Designing a nanobody against a cold shock domain

The nanobody covers a strand-rich face of its target, a cold shock domain-containing protein. Exposed aromatic rings fill the middle of this surface, with charged side chains and a short helix around the rim.

Target sequence: MSNIIHGLVKWFDGNRGFGFITPNDGSKEVFVHYSEIKNTHYQVLYEGQEVSYTPFQGMKGNTATNVVVLNS

Starting nanobody: QVQLVESGGGLVQPGGSLRLSCAASGFTSDIFFMAWFRQAPGKEREGVSWLFLGDGRTTYVDSVKDRFTISRHNANNTVYLQMNMLKPEDTAIYYCAALILTGTSDKSTIYEYWGQGTQVTVSS

The two are predicted to dock like this:
Amino acid sequence: MSNIIHGLVKWFDGNRGFGFITPNDGSKEVFVHYSEIKNTHYQVLYEGQEVSYTPFQGMKGNTATNVVVLNS
Amino acid sequence: QVQLVESGGGLVQPGGSLRLSCAASGFTSDIFFMAWFRQAPGKEREGVSWLFLGDGRTTYVDSVKDRFTISRHNANNTVYLQMNMLKPEDTAIYYCAALILTGTSDKSTIYEYWGQGTQVTVSS
């Protein structure tokens, strides 16, 4: 079951191309890969950015898909 | 001892194909993803393709979509990068990488391993 969730970027390493999002509802942090970032020119995130995403359930926990930066 | 060993690089004409292999050994924890990166002369290393081993999902940088395919050998931690319709701008050293997460988002629990790279040259 998938839905759109809001969260804050916990950290993102632009050189490695991944990071983590802290969901606004206090649930477990989710992995984000830069290829899922949809609305930025450089496909990078910065700590504290508000995002929306669709969680994808994997064997080792959720990853974020369709990540959209909110508030430009 | 943890090792990533790339092979399969070489010289190829534009439009040609190569298949890279990355053999991973010595890992005692489950690998979260295996990936290919590349670095062209004078440029920053960039990610090319990722295979998430827990669910089989793959992703690609836009410039190689529909030309490159990452896949895995079922019996071991060997991944492949099938590169088709190669262009001169694909010329680079290609590195295999593996990421291990120990269940948290703390940077101290995230481990990266890199191979030594294999050269791919696309020229007429």

All structures and outcomes here are model predictions, untested by experiment. Numbering runs sequentially along each chain, without an antibody scheme. Residues belong to the binder unless labelled as the target's, and CDR1 to CDR3 are its binding loops. Each trial modifies the baseline, the best design so far.

1. Problem: In CDR3, S105 hydrogen-bonds to target K10, W11 and E29, K107 rests on target W11, and E112 forms a salt bridge with target R16. In which direction do S105R, K107E and E112L push binding? Solution: Downward, the prediction says, so the baseline stays. No reliable pose emerges, but leucine cannot keep the salt bridge, which may contribute.

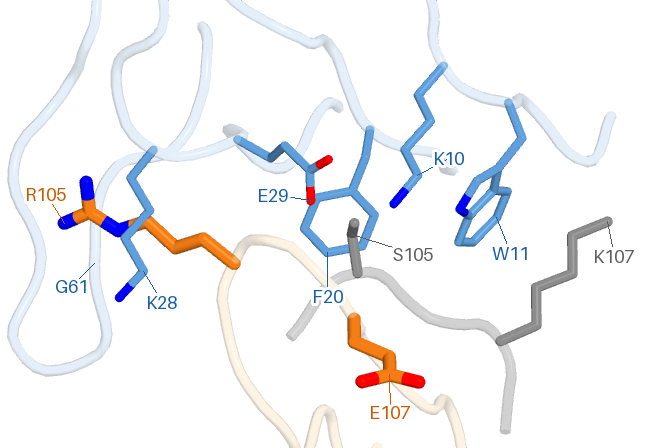
S105R and K107E are overlaid on the baseline pose near target K10, W11 and E29, with old side chains gray, new ones orange and target residues blue. Only one of the repeated predictions is pictured each time, with dashes for its possible hydrogen bonds; the text follows the consensus of the predictions, so the two can differ.

2. Problem: F32 in CDR1 lies against target F31, K60 and T63, while D106 in CDR3 grazes target K10. Do F32D and D106T weaken the binder's hold? Solution: No, the predicted hold becomes firmer, and both substitutions enter the baseline. D32 forms a salt bridge with target K60, and T106 bonds backbone to backbone with target E29. The pose shifts: D30 gains a backbone hydrogen bond to target K60, S108 meets target F20, and S105 leaves target K10 and F20. Charge pairing and backbone pairing could both help.

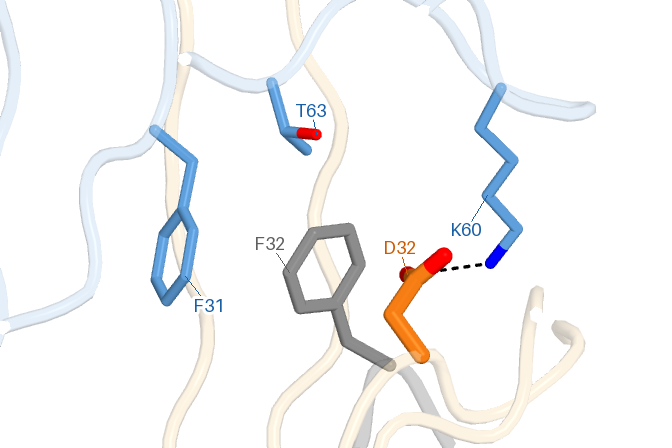
F32D is shown with target F31, K60 and T63.

3. Problem: R57 in CDR2 forms a salt bridge with target E36, and L101 in CDR3 sits on target F20 and F31. What happens to binding with R57N and L101V? Solution: Predicted binding decreases sharply, and neither is kept. The pose is uncertain, but asparagine lacks the charge and valine may be too short to cover both rings.

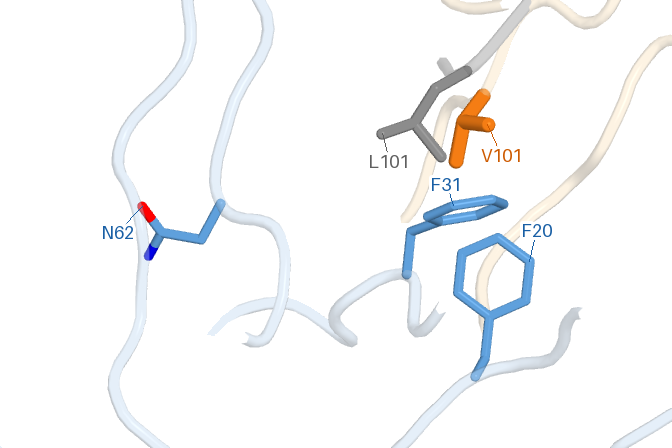
L101V is overlaid on the baseline pose near target F20 and F31.

4. Problem: In CDR3, L101 covers target F20 and F31, S105 brushes target K28, and S108 touches target F20 and hydrogen-bonds with target E29. Is binding up, down or flat after L101N, S105Q and S108V? Solution: Far down in the model, with no dependable pose, so the baseline stands. Possible costs are a polar amide against the rings and the loss of the S108 hydroxyl.

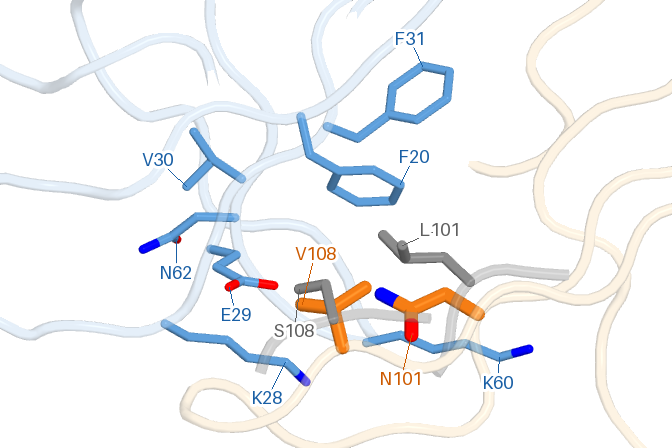
S108V and L101N are overlaid on the baseline pose near target F20, E29 and F31.

5. Problem: D30 in CDR1 makes a backbone hydrogen bond to target K60, and E112 pairs with target R16. Which way does affinity move with D30S and E112D? Solution: Steeply downward, by prediction, and both are dropped. Aspartate keeps the charge at 112 with less reach, while serine removes a charge near a target lysine. Without a trustworthy pose, the cause remains open.

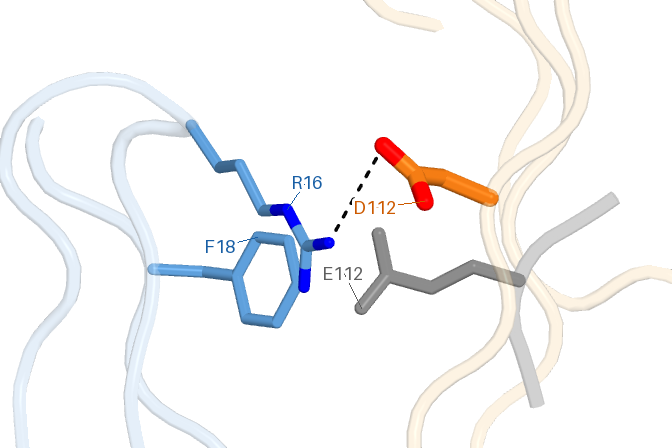
E112D is shown with target R16 and F18.

6. Problem: D32 and E112 form salt bridges with target K60 and R16, respectively. In which direction do D32F and E112D push binding? Solution: Downward in the model, leaving the baseline unchanged. The new contacts are uncertain, but removing one acid and shortening the other plausibly weakens charge pairing at the rim.

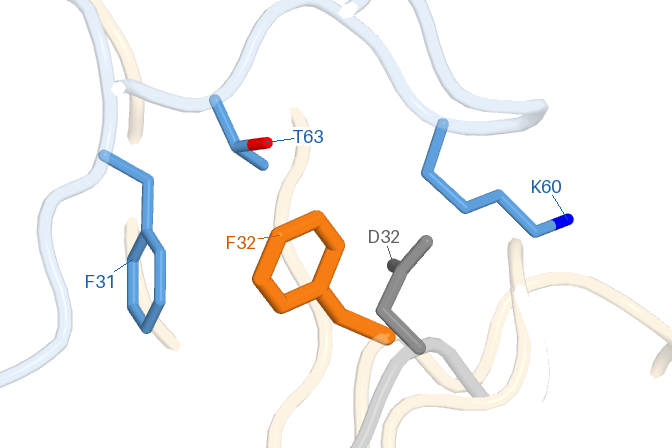
D32F is shown with target F31, K60 and T63.

7. Problem: In CDR2, W50 touches target F18 and hydrogen-bonds to target H33, and R57 pairs with target E36. L99 in CDR3 rests on target F18. Do W50Y, R57K and L99F reduce the hold? Solution: No, the computed hold is firmer, and all three join the baseline. Y50 hydrogen-bonds to the backbone of target R16 and lies against target H33 and Y34. K57 keeps the salt bridge and adds a hydrogen bond to target S35, while F99 stays on target F18. Elsewhere, F33, F52 and G47 gain contacts with target F18, F31 and N15, respectively. New hydrogen bonds and fuller aromatic packing probably share the credit.

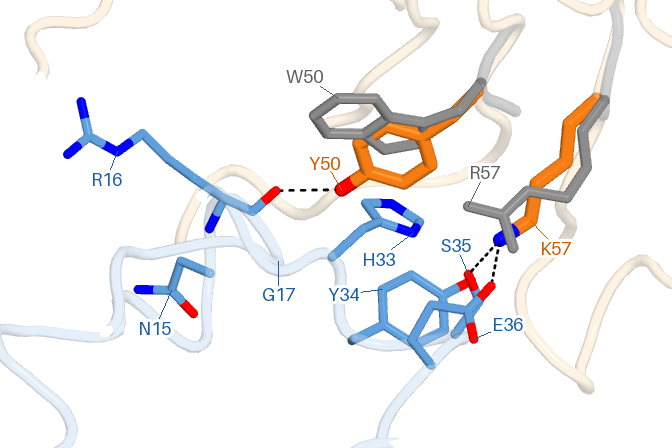
W50Y and R57K are shown with target R16, H33, Y34, S35 and E36.

8. Problem: S29 in CDR1 and L53 in CDR2 have no lasting target contact, and I100 in CDR3 skims target K60. What happens to binding with S29D, L53H and I100V? Solution: Predicted binding increases, and all three are carried forward. D29 and V100 only graze target K60, as H53 does target M59. L101 and T104 gain backbone hydrogen bonds to target K60 and K28, respectively, while G47 loses its bond to target N15. The direct contacts explain little, so the benefit may lie in how the loops settle.

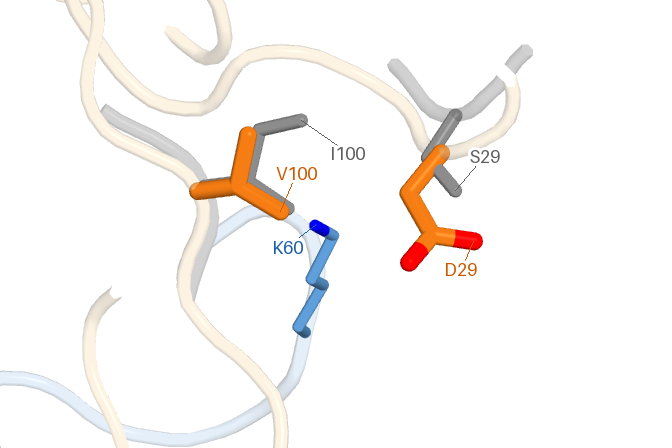
I100V and S29D are shown with target K60.

9. Problem: Y50 bonds to the backbone of target R16, E112 pairs with that arginine's side chain, and T106 bonds to the backbone of target E29. Is binding up, down or flat after Y50W, T106D and E112D? Solution: Far down, as modelled, and none is retained. W50 bonds to target H33 instead, D106 merely brushes target K10, and contacts with target F20, K28 and M59 are lost elsewhere. D112 still makes the salt bridge, so the missing bonds to the target backbone may matter more.

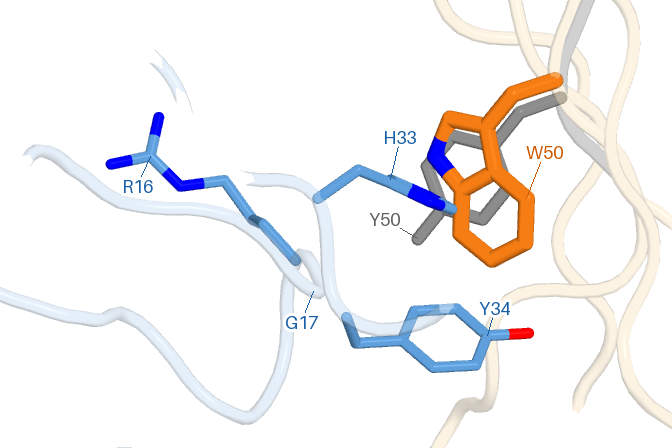
Y50W is shown with target R16, H33 and Y34.

10. Problem: F99 sits on target F18, L101 on target F20 and F31, and E112 against target R16. Which way does affinity move with F99Q, L101Y and E112K? Solution: Predicted affinity moves sharply downward, and the baseline holds. No pose is reliable, but lysine could repel the arginine, glutamine gives up a ring, and tyrosine may crowd the leucine's site.

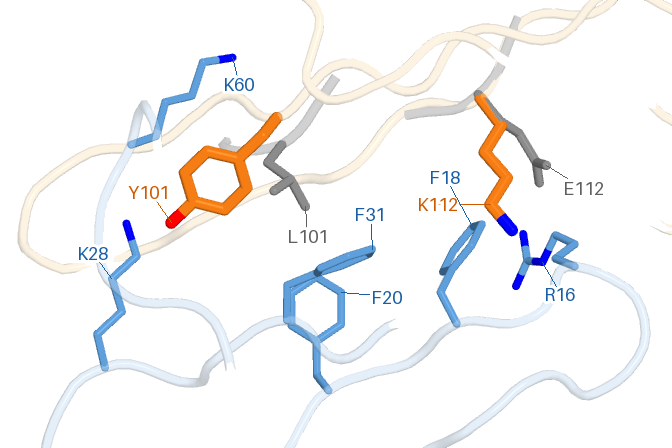
L101Y and E112K are overlaid on the baseline pose near target R16, F20 and F31.

11. Problem: D32 pairs with target K60, H53 grazes target M59, and E112 pairs with target R16. In which direction do D32W, H53M and E112Q push binding? Solution: Strongly downward in the prediction, so they are discarded. The binder's placement is unclear, though losing both salt bridges is a likely cause. Glutamine resembles glutamate in shape but carries no charge.

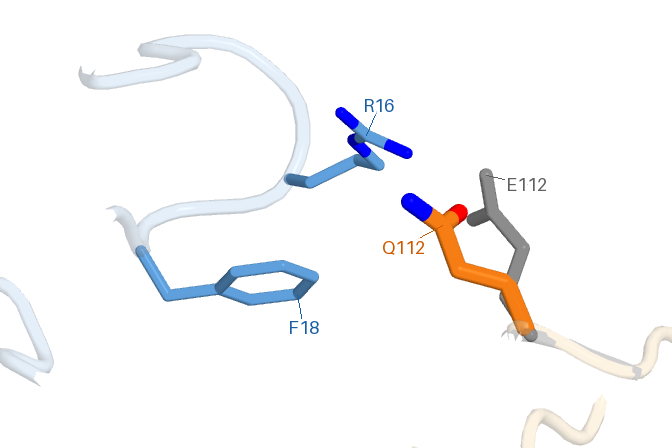
E112Q is overlaid on the baseline pose near target R16 and F18.

12. Problem: In CDR2, Y50 bonds to the backbone of target R16, and T59 nestles against target H33 and S35. Do Y50F and T59L loosen the hold? Solution: Yes, the predicted hold is greatly reduced, with no settled pose, and the baseline remains. Phenylalanine lacks the hydrogen-bonding hydroxyl, and leucine may fit poorly at a small polar site.

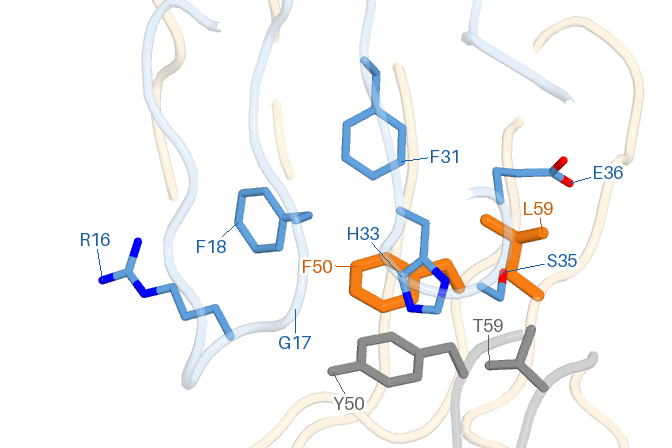
Y50F and T59L are shown with target R16, H33 and S35.

13. Problem: Y50 contacts target R16, H33 and Y34, G54 in CDR2 skims target M59, and L101 covers target F20 and F31. What happens to binding with Y50F, G54L and L101D? Solution: Computed binding decreases greatly, and none is adopted. The pose is unresolved, but burying an acid against phenylalanines is usually costly. The missing hydroxyl and the loss of a flexible glycine could add to that.

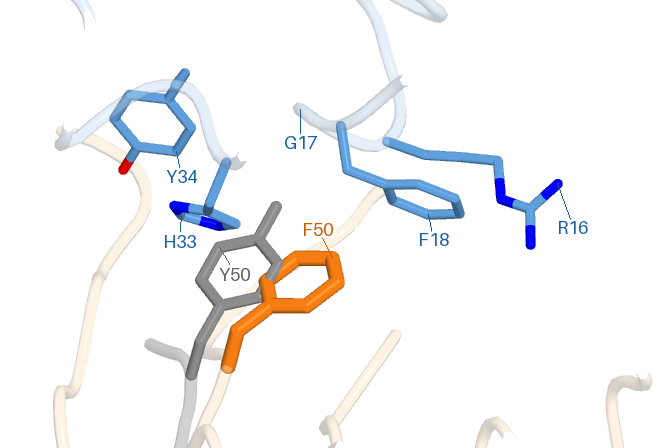
Y50F is shown with target R16, H33 and Y34.

14. Problem: In CDR1, D30 meets target M59 and K60, and F33 lies on target F18 and F31. Y50 leans on target H33 and Y34. Is binding up, down or flat after D30N, F33S and Y50Q? Solution: Far down by prediction, so the baseline is unchanged. Removing two rings probably strips away packing, although no dependable pose confirms it.

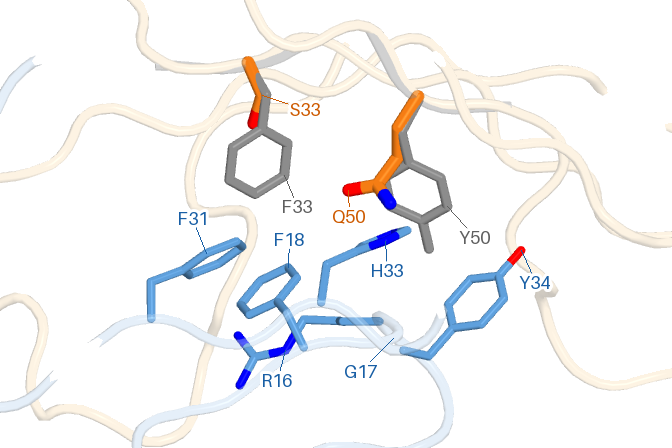
Y50Q and F33S are overlaid on the baseline pose near target F18, F31, H33 and Y34.

15. Problem: Along CDR3, L101 covers target F20 and F31, T106 bonds to the backbone of target E29, and E112 pairs with target R16. Which way does affinity move with L101N, T106I and E112L? Solution: Far downward in the model, and the set is dropped. The contacts cannot be assigned, but a polar residue facing rings and a nonpolar one facing arginine both seem mismatched.

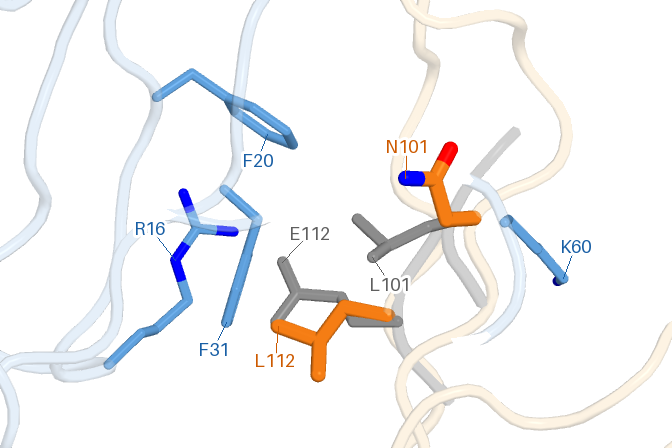
L101N and E112L are overlaid on the baseline pose near target R16, F20 and F31.

16. Problem: Y50 bonds to the backbone of target R16, S105 brushes target K28, and K107 lies along target E29. In which direction do Y50W, S105T and K107S push binding? Solution: Sharply downward, as computed, and the baseline stays. W50 again bonds to target H33 instead, T105 and S107 make only glancing contact, and T106 loses its bond to target E29. The same two bonds to the target backbone vanish in trial 9, which suggests that they matter.

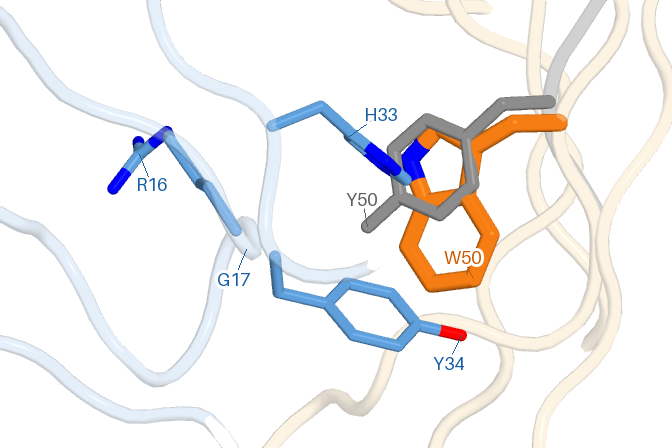
Y50W is shown with target R16, G17, H33 and Y34.

17. Problem: D32 pairs with target K60, F99 rests on target F18, and S105 grazes target K28. Do D32F, F99D and S105Y reduce the hold? Solution: Yes, the modelled hold is much weaker, and none is kept. No clear pose results, but the lost salt bridge and an acid beside a target ring are plausible causes.

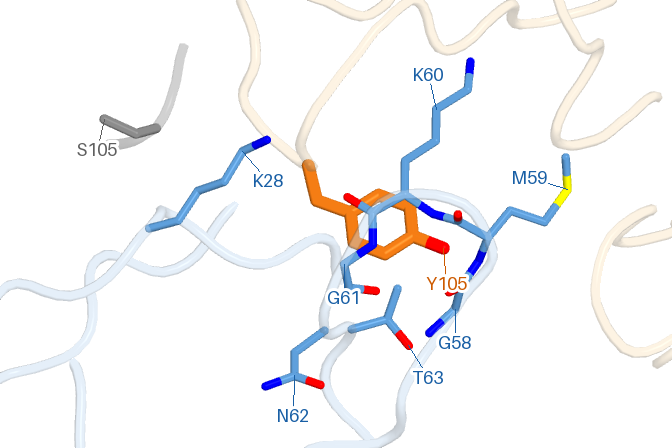
S105Y is overlaid on the baseline pose near target K28, M59 and K60.

18. Problem: In CDR3, V100 skims target K60, while T106 and K107 both contact target E29. What happens to binding with V100G, T106L and K107Y? Solution: Predicted binding decreases steeply, and the baseline stands. The geometry is uncertain, but glycine may loosen the loop, and bulkier side chains may disturb its backbone pairing.

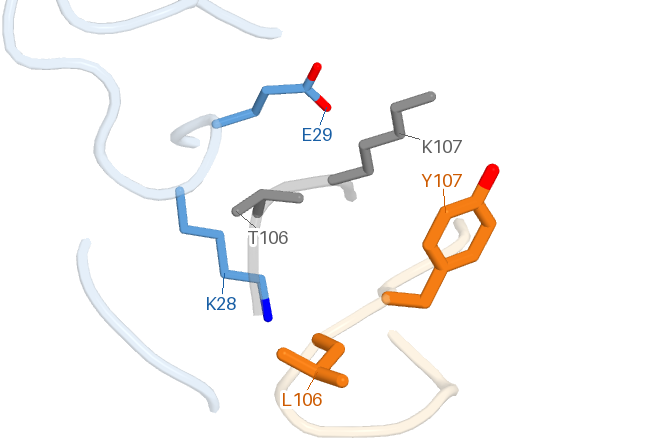
T106L and K107Y are overlaid on the baseline pose near target K28 and E29.

19. Problem: D30 meets target M59 and K60, L101 covers target F20 and F31, and E112 pairs with target R16. Is binding up, down or flat after D30Y, L101I and E112W? Solution: Far down in the prediction, with no reliable pose, and all three are left out. Trading two acids for large rings may cost both attraction and fit. The effect of isoleucine cannot be separated.

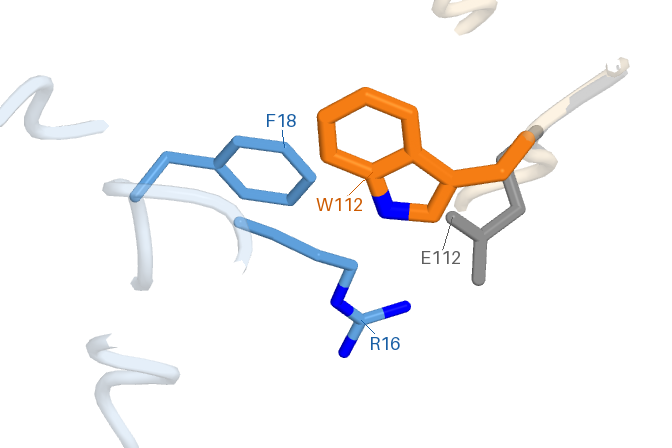
E112W is overlaid on the baseline pose near target R16 and F18.

The best design is the baseline from trial 8, carrying S29D, F32D, W50Y, L53H, R57K, L99F, I100V and D106T. It is predicted to bind far better than the start, with moderate confidence in its interface.

Final sequence: QVQLVESGGGLVQPGGSLRLSCAASGFTDDIDFMAWFRQAPGKEREGVSYLFHGDGKTTYVDSVKDRFTISRHNANNTVYLQMNMLKPEDTAIYYCAAFVLTGTSTKSTIYEYWGQGTQVTVSS

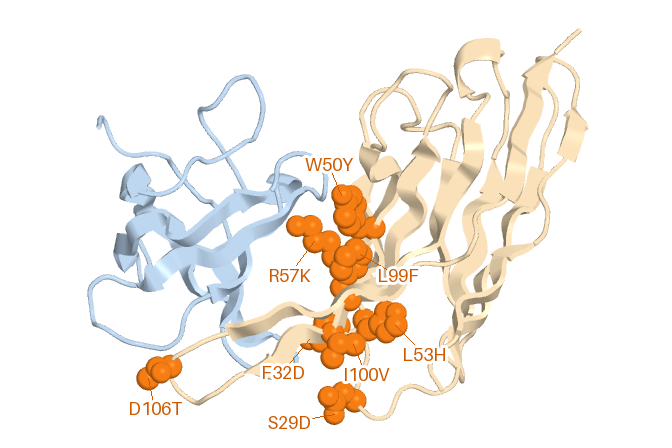
The whole final complex shows the target in pale blue and the binder in pale orange, with side chains that differ from the start as orange spheres.

The predictions favor a hydrophobic center, with F33, F52, F99, L101 and I110 covering target W11, F18, F20 and F31. Around it they favor complementary charges: D32 for target K60, E112 for target R16, and K57 for target E36. They also favor tyrosine at 50, whose hydroxyl can reach the target backbone, and a CDR3 that keeps T106 and S108 hydrogen-bonded to target E29. Because substitutions always come in groups, each single preference is an inference. The changes to avoid appear to be polar or charged residues against the target's rings, neutralized or reversed salt bridges, a shorter acid at 112, replacement of Y50, and added bulk at 105 to 108.